Side-chain substitutions in a nanobody directed at a UPF0102 protein

A tryptophan on a helix near the amino terminus marked the site examined on the target, the UPF0102 protein L21SP5_01635 from Bacteroidota. Charged residues and alanines lined the same helix, with strands and a loop alongside.

Target sequence: MSQHSETGKWGEALAVDFFAKKKFKIEATNWHWHNKEIDLIVSNQREIIFVEVKTRTAGVLAKPEEALTRAKQKHLLQAANAYIIDHDINKEARFDVITIWINGKQHNLKHTPNAFGPQW

Starting nanobody: QVQLVESGGGLVQPGGSLRLSCAASGIDLSFKVVGWYRQAPGKQRELVARSLSEYYLEYADSVKGRFTISRDNDKSTVYLQMNSLKPEDTAVYYCNIKRFYGDGGDEEDSWGQGTQVTVSS

A model of the two together, with the target as the first chain:
Amino acid sequence: MSQHSETGKWGEALAVDFFAKKKFKIEATNWHWHNKEIDLIVSNQREIIFVEVKTRTAGVLAKPEEALTRAKQKHLLQAANAYIIDHDINKEARFDVITIWINGKQHNLKHTPNAFGPQW
Amino acid sequence: QVQLVESGGGLVQPGGSLRLSCAASGIDLSFKVVGWYRQAPGKQRELVARSLSEYYLEYADSVKGRFTISRDNDKSTVYLQMNSLKPEDTAVYYCNIKRFYGDGGDEEDSWGQGTQVTVSS
């Protein structure tokens, strides 16, 4: 129920900056479809990338990665398909994960390209 | 102690433009959330625009497409470009800076004194 929305928002802001500095267009943040959400959608000329952002705080038990590996993957795929249809997207789709580790006033970012989805 | 000084307010006709500035002397804006809020007479202070990071910007629905928040970290200055102004935009505008991630409850909000924006024919 209760999430630490400030920390999660910071992680999302860092992820946005990460892709913007790589010259991706920020298509949407916190895009909703029914009861599902995509944290970040970015694109360039070749790809559209649906991004899940996970934020962890050092010295606290990290939130389970399992929440991403099962139900969230399915929900992200469903929401991404809806986005593609709704916006008539004609680019290759990709699903990435950004993990942010916060340690006081410092942070680390890990980018996992093609983390799941149709990489069959 | 942090001192925020807003400027750029004034009287403008509907459809006009103003650019608000917030000088945040002595503050490193890196990793800070910067924002503009406004308060009309008899109303609660409301968010207008904020910048959670260099590229992550949020706007109130009523100002999307008309207002642009920006920052210049080298000058410790926050801006609000206001275009296509309407009478409903009349308010005192406040600059706000806070640490995005705090040490729990130790987060500090800094507010300016406000600058009046009046949109009237």

All structures were computed, and every effect on binding was a judgement drawn from a model's assessment of the interface, with nothing measured. Residues were numbered sequentially along each chain, without an antibody scheme. Each step altered the binder's parent sequence, meaning the best design up to that point.

The first step changed serine 53 to phenylalanine in CDR2. The serine had rested on target Ala13, hydrogen bonding to its backbone and to Asp17. The variant came out far behind in the prediction and had no reliable pose, probably because a ring could not fit so close to the helix.

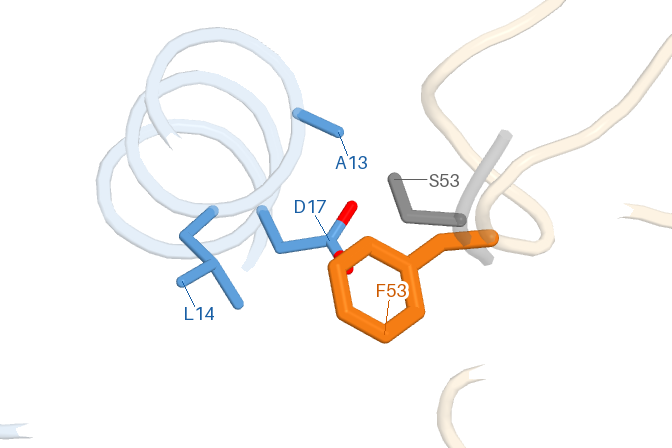
Serine 53 (gray) to phenylalanine (orange), overlaid on the earlier pose, with target Ala13, Leu14 and Asp17 (blue). The close-ups each come from a single predicted structure, whose polar contacts are dashed; only those that persist from model to model count as bonds in the text.

Serine 53 to isoleucine replaced the same contacts with target Ala13 and Asp17. It too fell far behind. No trustworthy complex emerged, suggesting that a branched side chain also crowded the helix.

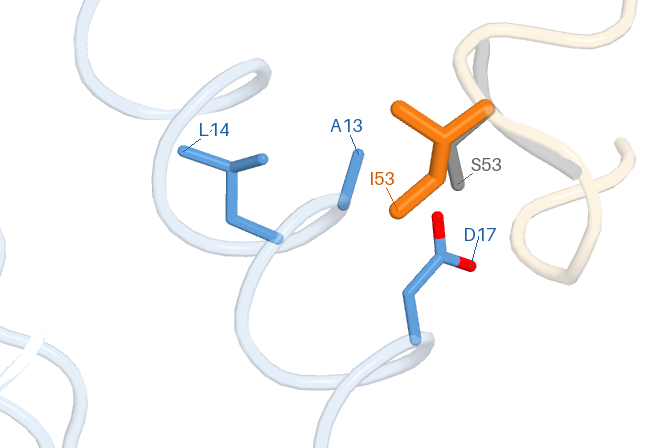
Serine 53 to isoleucine, overlaid on the earlier pose beside target Ala13, Leu14 and Asp17.

Glutamate 58 to lysine altered a residue that had formed a salt bridge with target Lys9. The prediction put it far behind, with its placement uncertain. Reversing the charge had presumably turned attraction into repulsion.

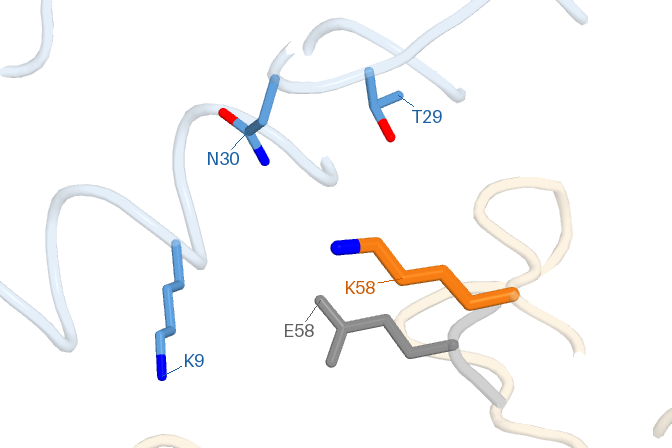
Glutamate 58 to lysine, with target Lys9, Thr29 and Asn30.

The next step combined tyrosine 55 to valine, phenylalanine 100 to arginine and tyrosine 101 to glycine. On the target, the first ring had covered Asp17, Ala20 and Lys21, the second Lys9 and Trp10, and the third Trp10, Ile102 and Gly104. The design came out far behind and could not be placed reliably. Lost aromatic packing was a likely cause, though no substitution was isolated.

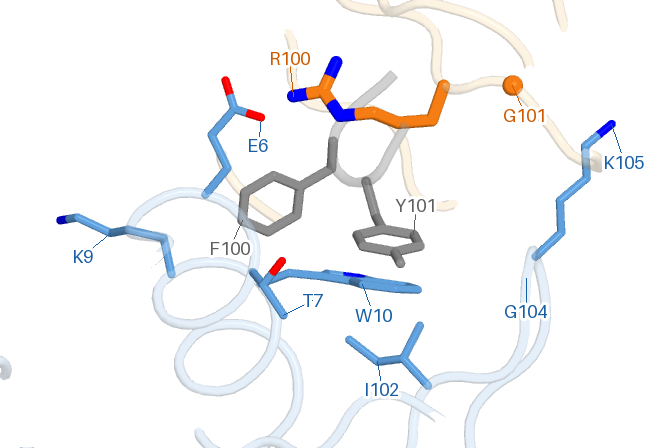
Phenylalanine 100 to arginine and tyrosine 101 to glycine, overlaid near target Lys9, Trp10 and Ile102.

In CDR3, arginine 99 to glutamine was paired with phenylalanine 100 to tryptophan. The arginine had grazed target Lys105, while the phenylalanine lay against Lys9 and Trp10. This pair came out ahead and became the parent sequence. Binder Gln99 made no lasting contact, and Trp100 kept the phenylalanine's partners. The larger ring may have covered them better, or removing a positive charge near target Lys105 may have helped.

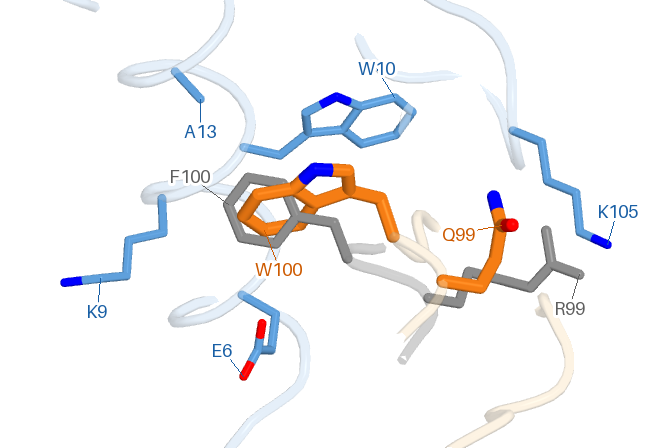
Phenylalanine 100 to tryptophan and arginine 99 to glutamine, with target Lys9, Trp10 and Lys105.

Serine 53 to asparagine, tyrosine 56 to asparagine and aspartate 103 to glycine followed. The serine had bonded to target Asp17, the tyrosine had lain on Ala13, Val16 and Thr29, and the aspartate had brushed Gln3 and Gly104. The variant trailed far behind, without a dependable pose. Enlarging binder residue 53 was one plausible cause.

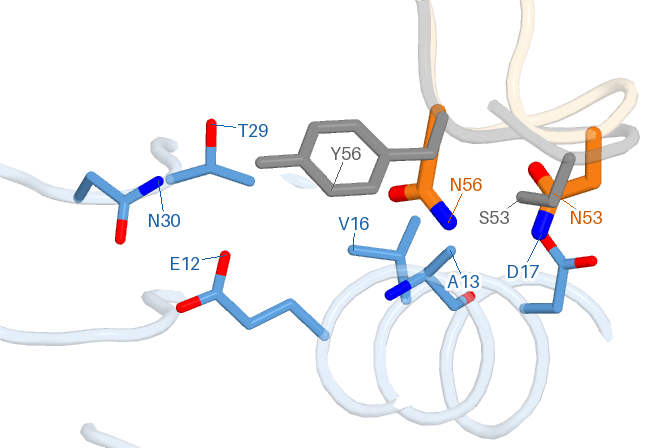
Tyrosine 56 and serine 53 each to asparagine, overlaid near target Ala13, Val16 and Asp17.

Tryptophan 100 to arginine removed the ring lying against target Lys9 and Trp10. It came out behind in the prediction. The arginine still met target Trp10, as binder Tyr101 now did, but lost Lys9, perhaps because like charges repelled where a neutral ring could pack.

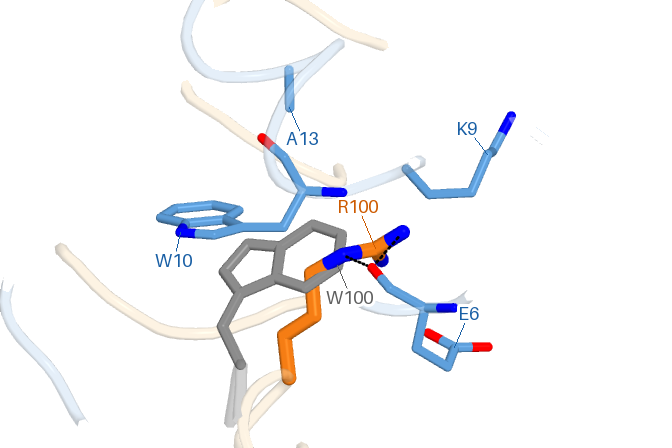
Tryptophan 100 to arginine, with target Glu6, Lys9 and Trp10.

Another step joined serine 53 to arginine, glycine 102 to serine and aspartate 103 to asparagine. The original serine had bonded to target Asp17, and the glycine backbone to Gln3 and Gly104, which the aspartate only skimmed. The result lay far behind, its binding mode unresolved. Arginine's bulk or the loss of glycine's flexibility could have been responsible.

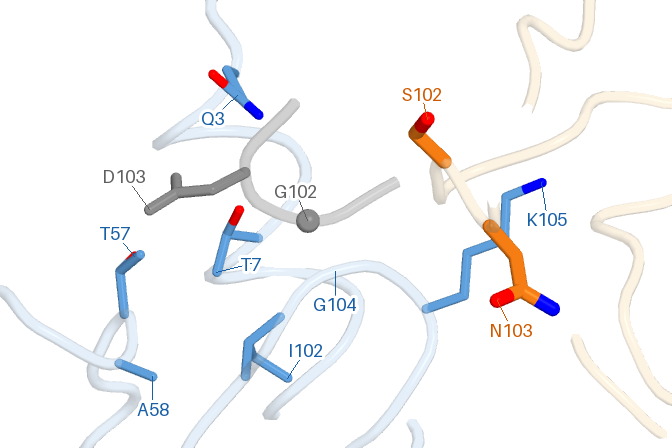
Glycine 102 to serine and aspartate 103 to asparagine, overlaid near target Gln3 and Gly104.

Arginine 50 to glutamate and serine 53 to aspartate replaced a positive charge near target Lys9 and the hydrogen bond partner of Asp17. Together they came out far behind. No credible pose remained, and any relief near Lys9 may have been outweighed by setting a carboxylate against Asp17.

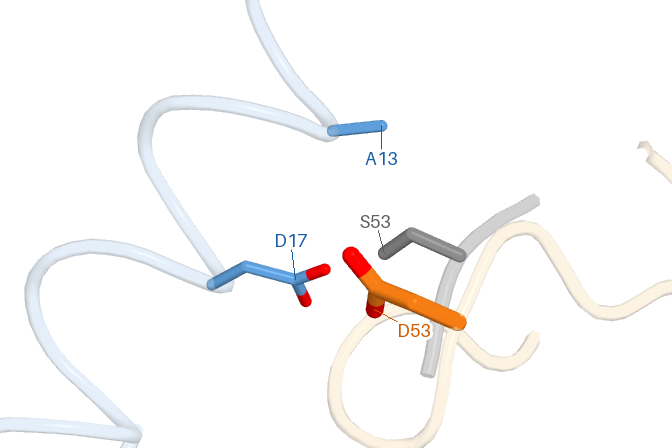
Serine 53 to aspartate, overlaid beside target Ala13 and Asp17.

Glutamate 58 to tryptophan accompanied tyrosine 101 to histidine and glycine 102 to tyrosine. The old residues had supplied, respectively, the bridge to target Lys9, faint contacts around Trp10, and backbone bonds to Gln3 and Gly104. This design fell far behind and found no settled position. Removing the salt bridge was a suspect, as was crowding within CDR3.

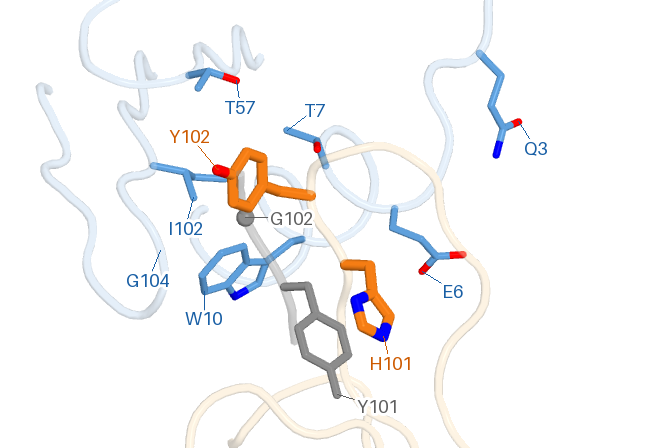
Glycine 102 to tyrosine and tyrosine 101 to histidine, with target Gln3, Trp10 and Gly104.

Tyrosine 55 to alanine and tryptophan 100 to tyrosine changed one ring over target Asp17, Ala20 and Lys21 and another over Lys9 and Trp10. The prediction placed the pair behind. Binder Ala55 retained only target Asp17, backbone bond included. The new tyrosine exchanged target Lys9 for packing and a hydrogen bond with Glu6, and binder Gly102 bonded to target Thr57. These gains apparently did not repay the lost packing.

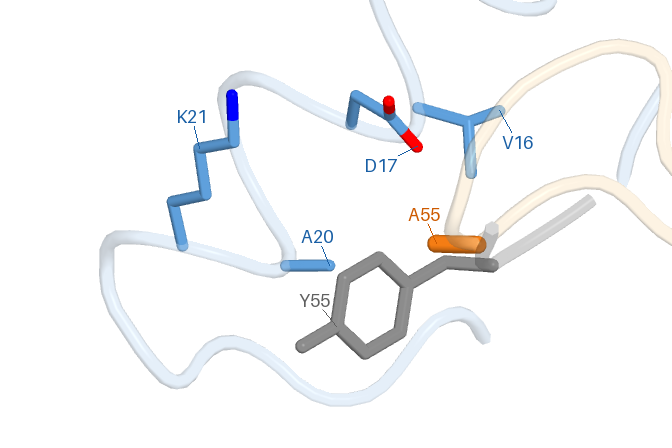
Tyrosine 55 to alanine, with target Asp17, Ala20 and Lys21.

Tyrosine 56 to proline came with tryptophan 100 to leucine, affecting contacts with target Ala13, Val16 and Thr29 and with Lys9 and Trp10. The variant ended far behind, lacking a convincing pose. Proline may have distorted CDR2, while leucine offered less surface.

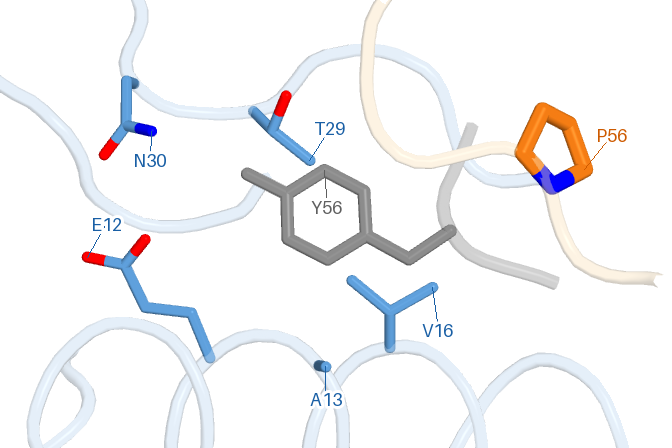
Tyrosine 56 to proline, overlaid near target Ala13, Val16 and Thr29.

Serine 53 to glycine removed the hydroxyl bonded to target Asp17. It came out far behind, with no reliable placement, suggesting that this parent sequence depended on the bond or on serine's stiffer backbone.

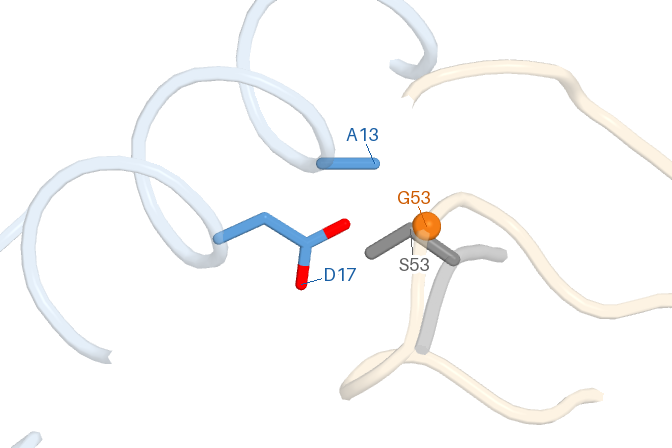
Serine 53 to glycine, with target Ala13 and Asp17.

Tyrosine 56 to threonine shortened the side chain spanning target Ala13, Val16 and Thr29. It came out ahead in the prediction and was carried forward. The threonine touched only Ala13, and the pose shifted. Binder Phe31 gained a backbone hydrogen bond to target Trp10 and packing against Asn108, binder Val33 reached target Trp10, and binder Trp100 left target Lys9. The smaller residue seemingly let CDR1 settle closer.

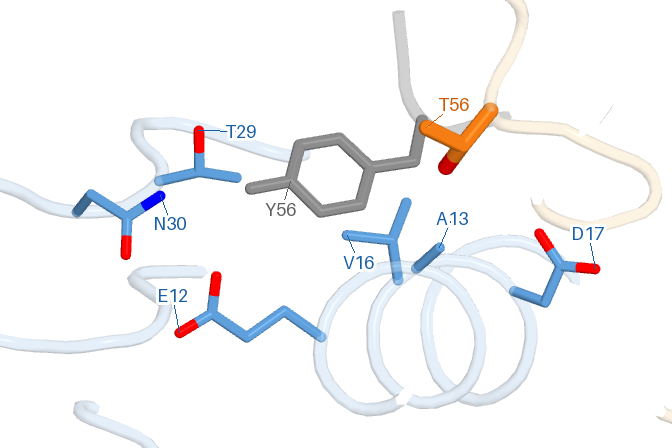
Tyrosine 56 to threonine, with target Ala13, Val16 and Thr29.

Serine 53 to glycine was then repeated in the new parent sequence, where the serine lay against target Ala13 and Leu14 and bonded to Asp17 and the Ala13 backbone. This time it came out ahead and was kept. Glycine only brushed Ala13 and Asp17, so the contacts did not explain the gain. The shifted pose may have left even serine cramped.

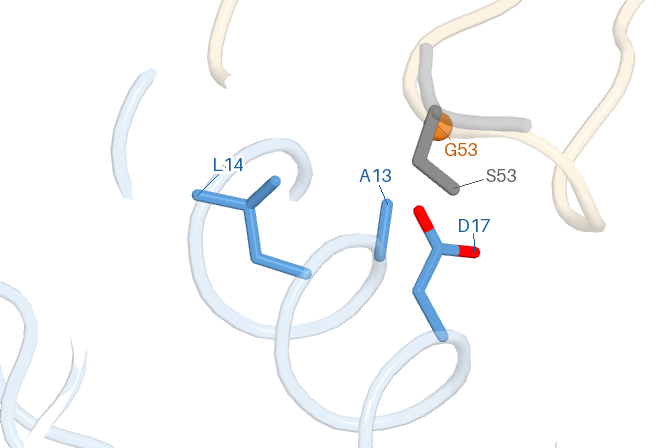
Serine 53 to glycine, with target Ala13, Leu14 and Asp17.

Threonine 56 to tyrosine, tryptophan 100 to tyrosine and glutamate 108 to aspartate came next. On the target, the threonine had touched Ala13, the tryptophan Glu6, Trp10 and His107, and the glutamate had bridged to Lys105. The combination dropped far behind. The bridge survived and binder Tyr56 reached target Glu12 and Asn30, but binder Phe31 lost target Trp10 and Asn108, and binder residue 100 lost its backbone bond to His107. Restoring the ring at 56 probably undid the shift.

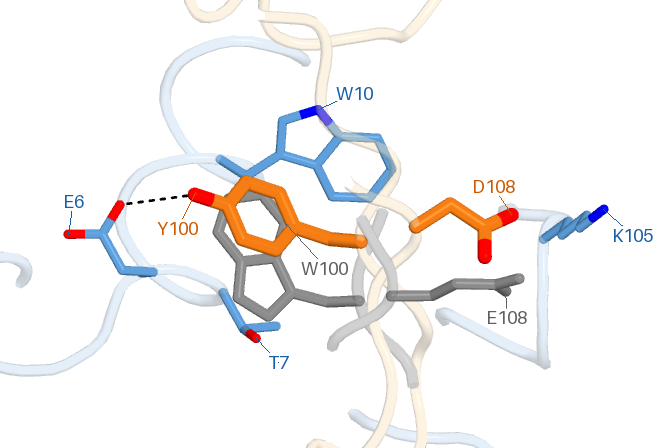
Tryptophan 100 to tyrosine and glutamate 108 to aspartate, with target Glu6, Trp10 and Lys105.

Glutamine 99 to glutamate was combined with tryptophan 100 to tyrosine and tyrosine 101 to leucine. The glutamine had grazed target Lys105 and His107, the tryptophan had met Glu6, Trp10 and His107, and the tyrosine had rested on Gly104 and Lys105. This design came out ahead and became the parent sequence. Binder Glu99 now packed against target Lys105 and His107, binder Tyr100 added target Thr7, and binder Asp103 reached target Arg56, while the leucine made only light contact. An acid beside Lys105 plausibly helped, although the credit could not be divided.

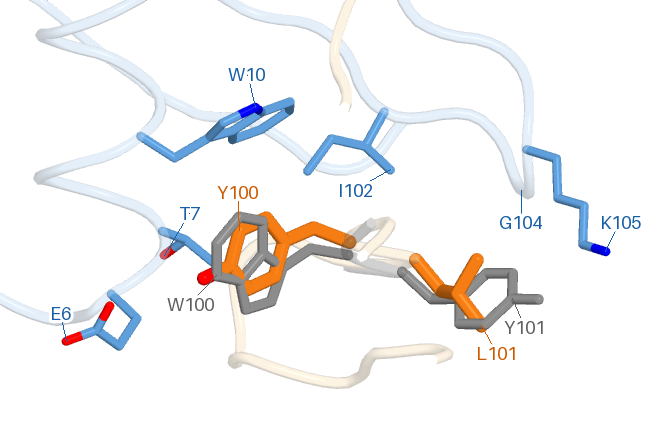
Tryptophan 100 to tyrosine and tyrosine 101 to leucine, with target Thr7, Trp10 and Lys105.

Arginine 50 to glycine and tyrosine 100 to methionine removed a salt bridge to target Glu6 and a ring over Glu6, Thr7 and Trp10. The prediction left this variant far behind, with no dependable pose. Either loss could have loosened the hold on the helix.

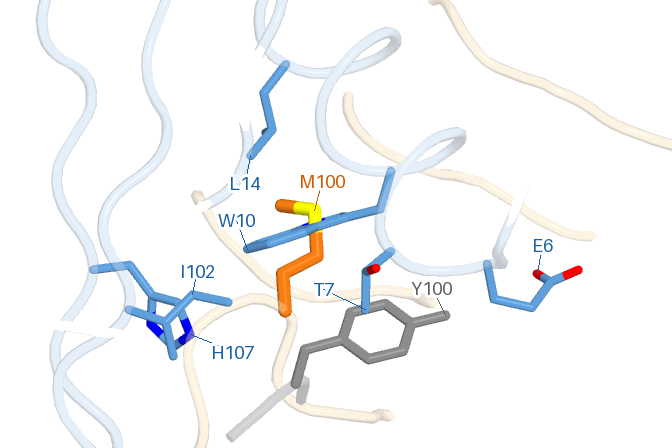
Tyrosine 100 to methionine, overlaid near target Glu6, Thr7 and Trp10.

The best design overall carried Gly53, Thr56, Glu99, Tyr100 and Leu101. It came out far ahead of the starting nanobody in the prediction, with a confidently modelled interface.

Final nanobody: QVQLVESGGGLVQPGGSLRLSCAASGIDLSFKVVGWYRQAPGKQRELVARSLGEYTLEYADSVKGRFTISRDNDKSTVYLQMNSLKPEDTAVYYCNIKEYLGDGGDEEDSWGQGTQVTVSS

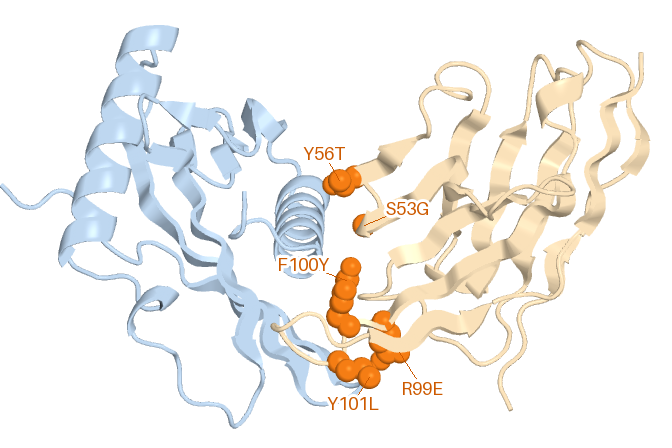
The final complex, with the target pale blue, the binder pale orange and side chains differing from the start as orange spheres.

Overall, the predictions favored a binder that surrounded target Trp10 with Phe31, Val33 and an aromatic residue at position 100. Along the helix, the preferred design laid binder Tyr55 over target Asp17 and Ala20, with the backbone of binder residues 54 and 55 bonded to Asp17. Its charges complemented the site: binder Glu58 met target Lys9, binder Arg50 target Glu6, binder Glu54 target Lys21, and binder Glu99 and Glu108 target Lys105. Binder Asp103 added hydrogen bonds to target Thr7 and Thr57.

Opposite target Ala13, the predictions favored small binder residues, namely threonine at 56 and, only once that was present, glycine at 53. They disfavored anything larger than serine at 53, a positive charge at 58 and arginine at 100. Designs with aliphatic residues at 55 or 100 also fell behind, although these were tested only alongside other substitutions.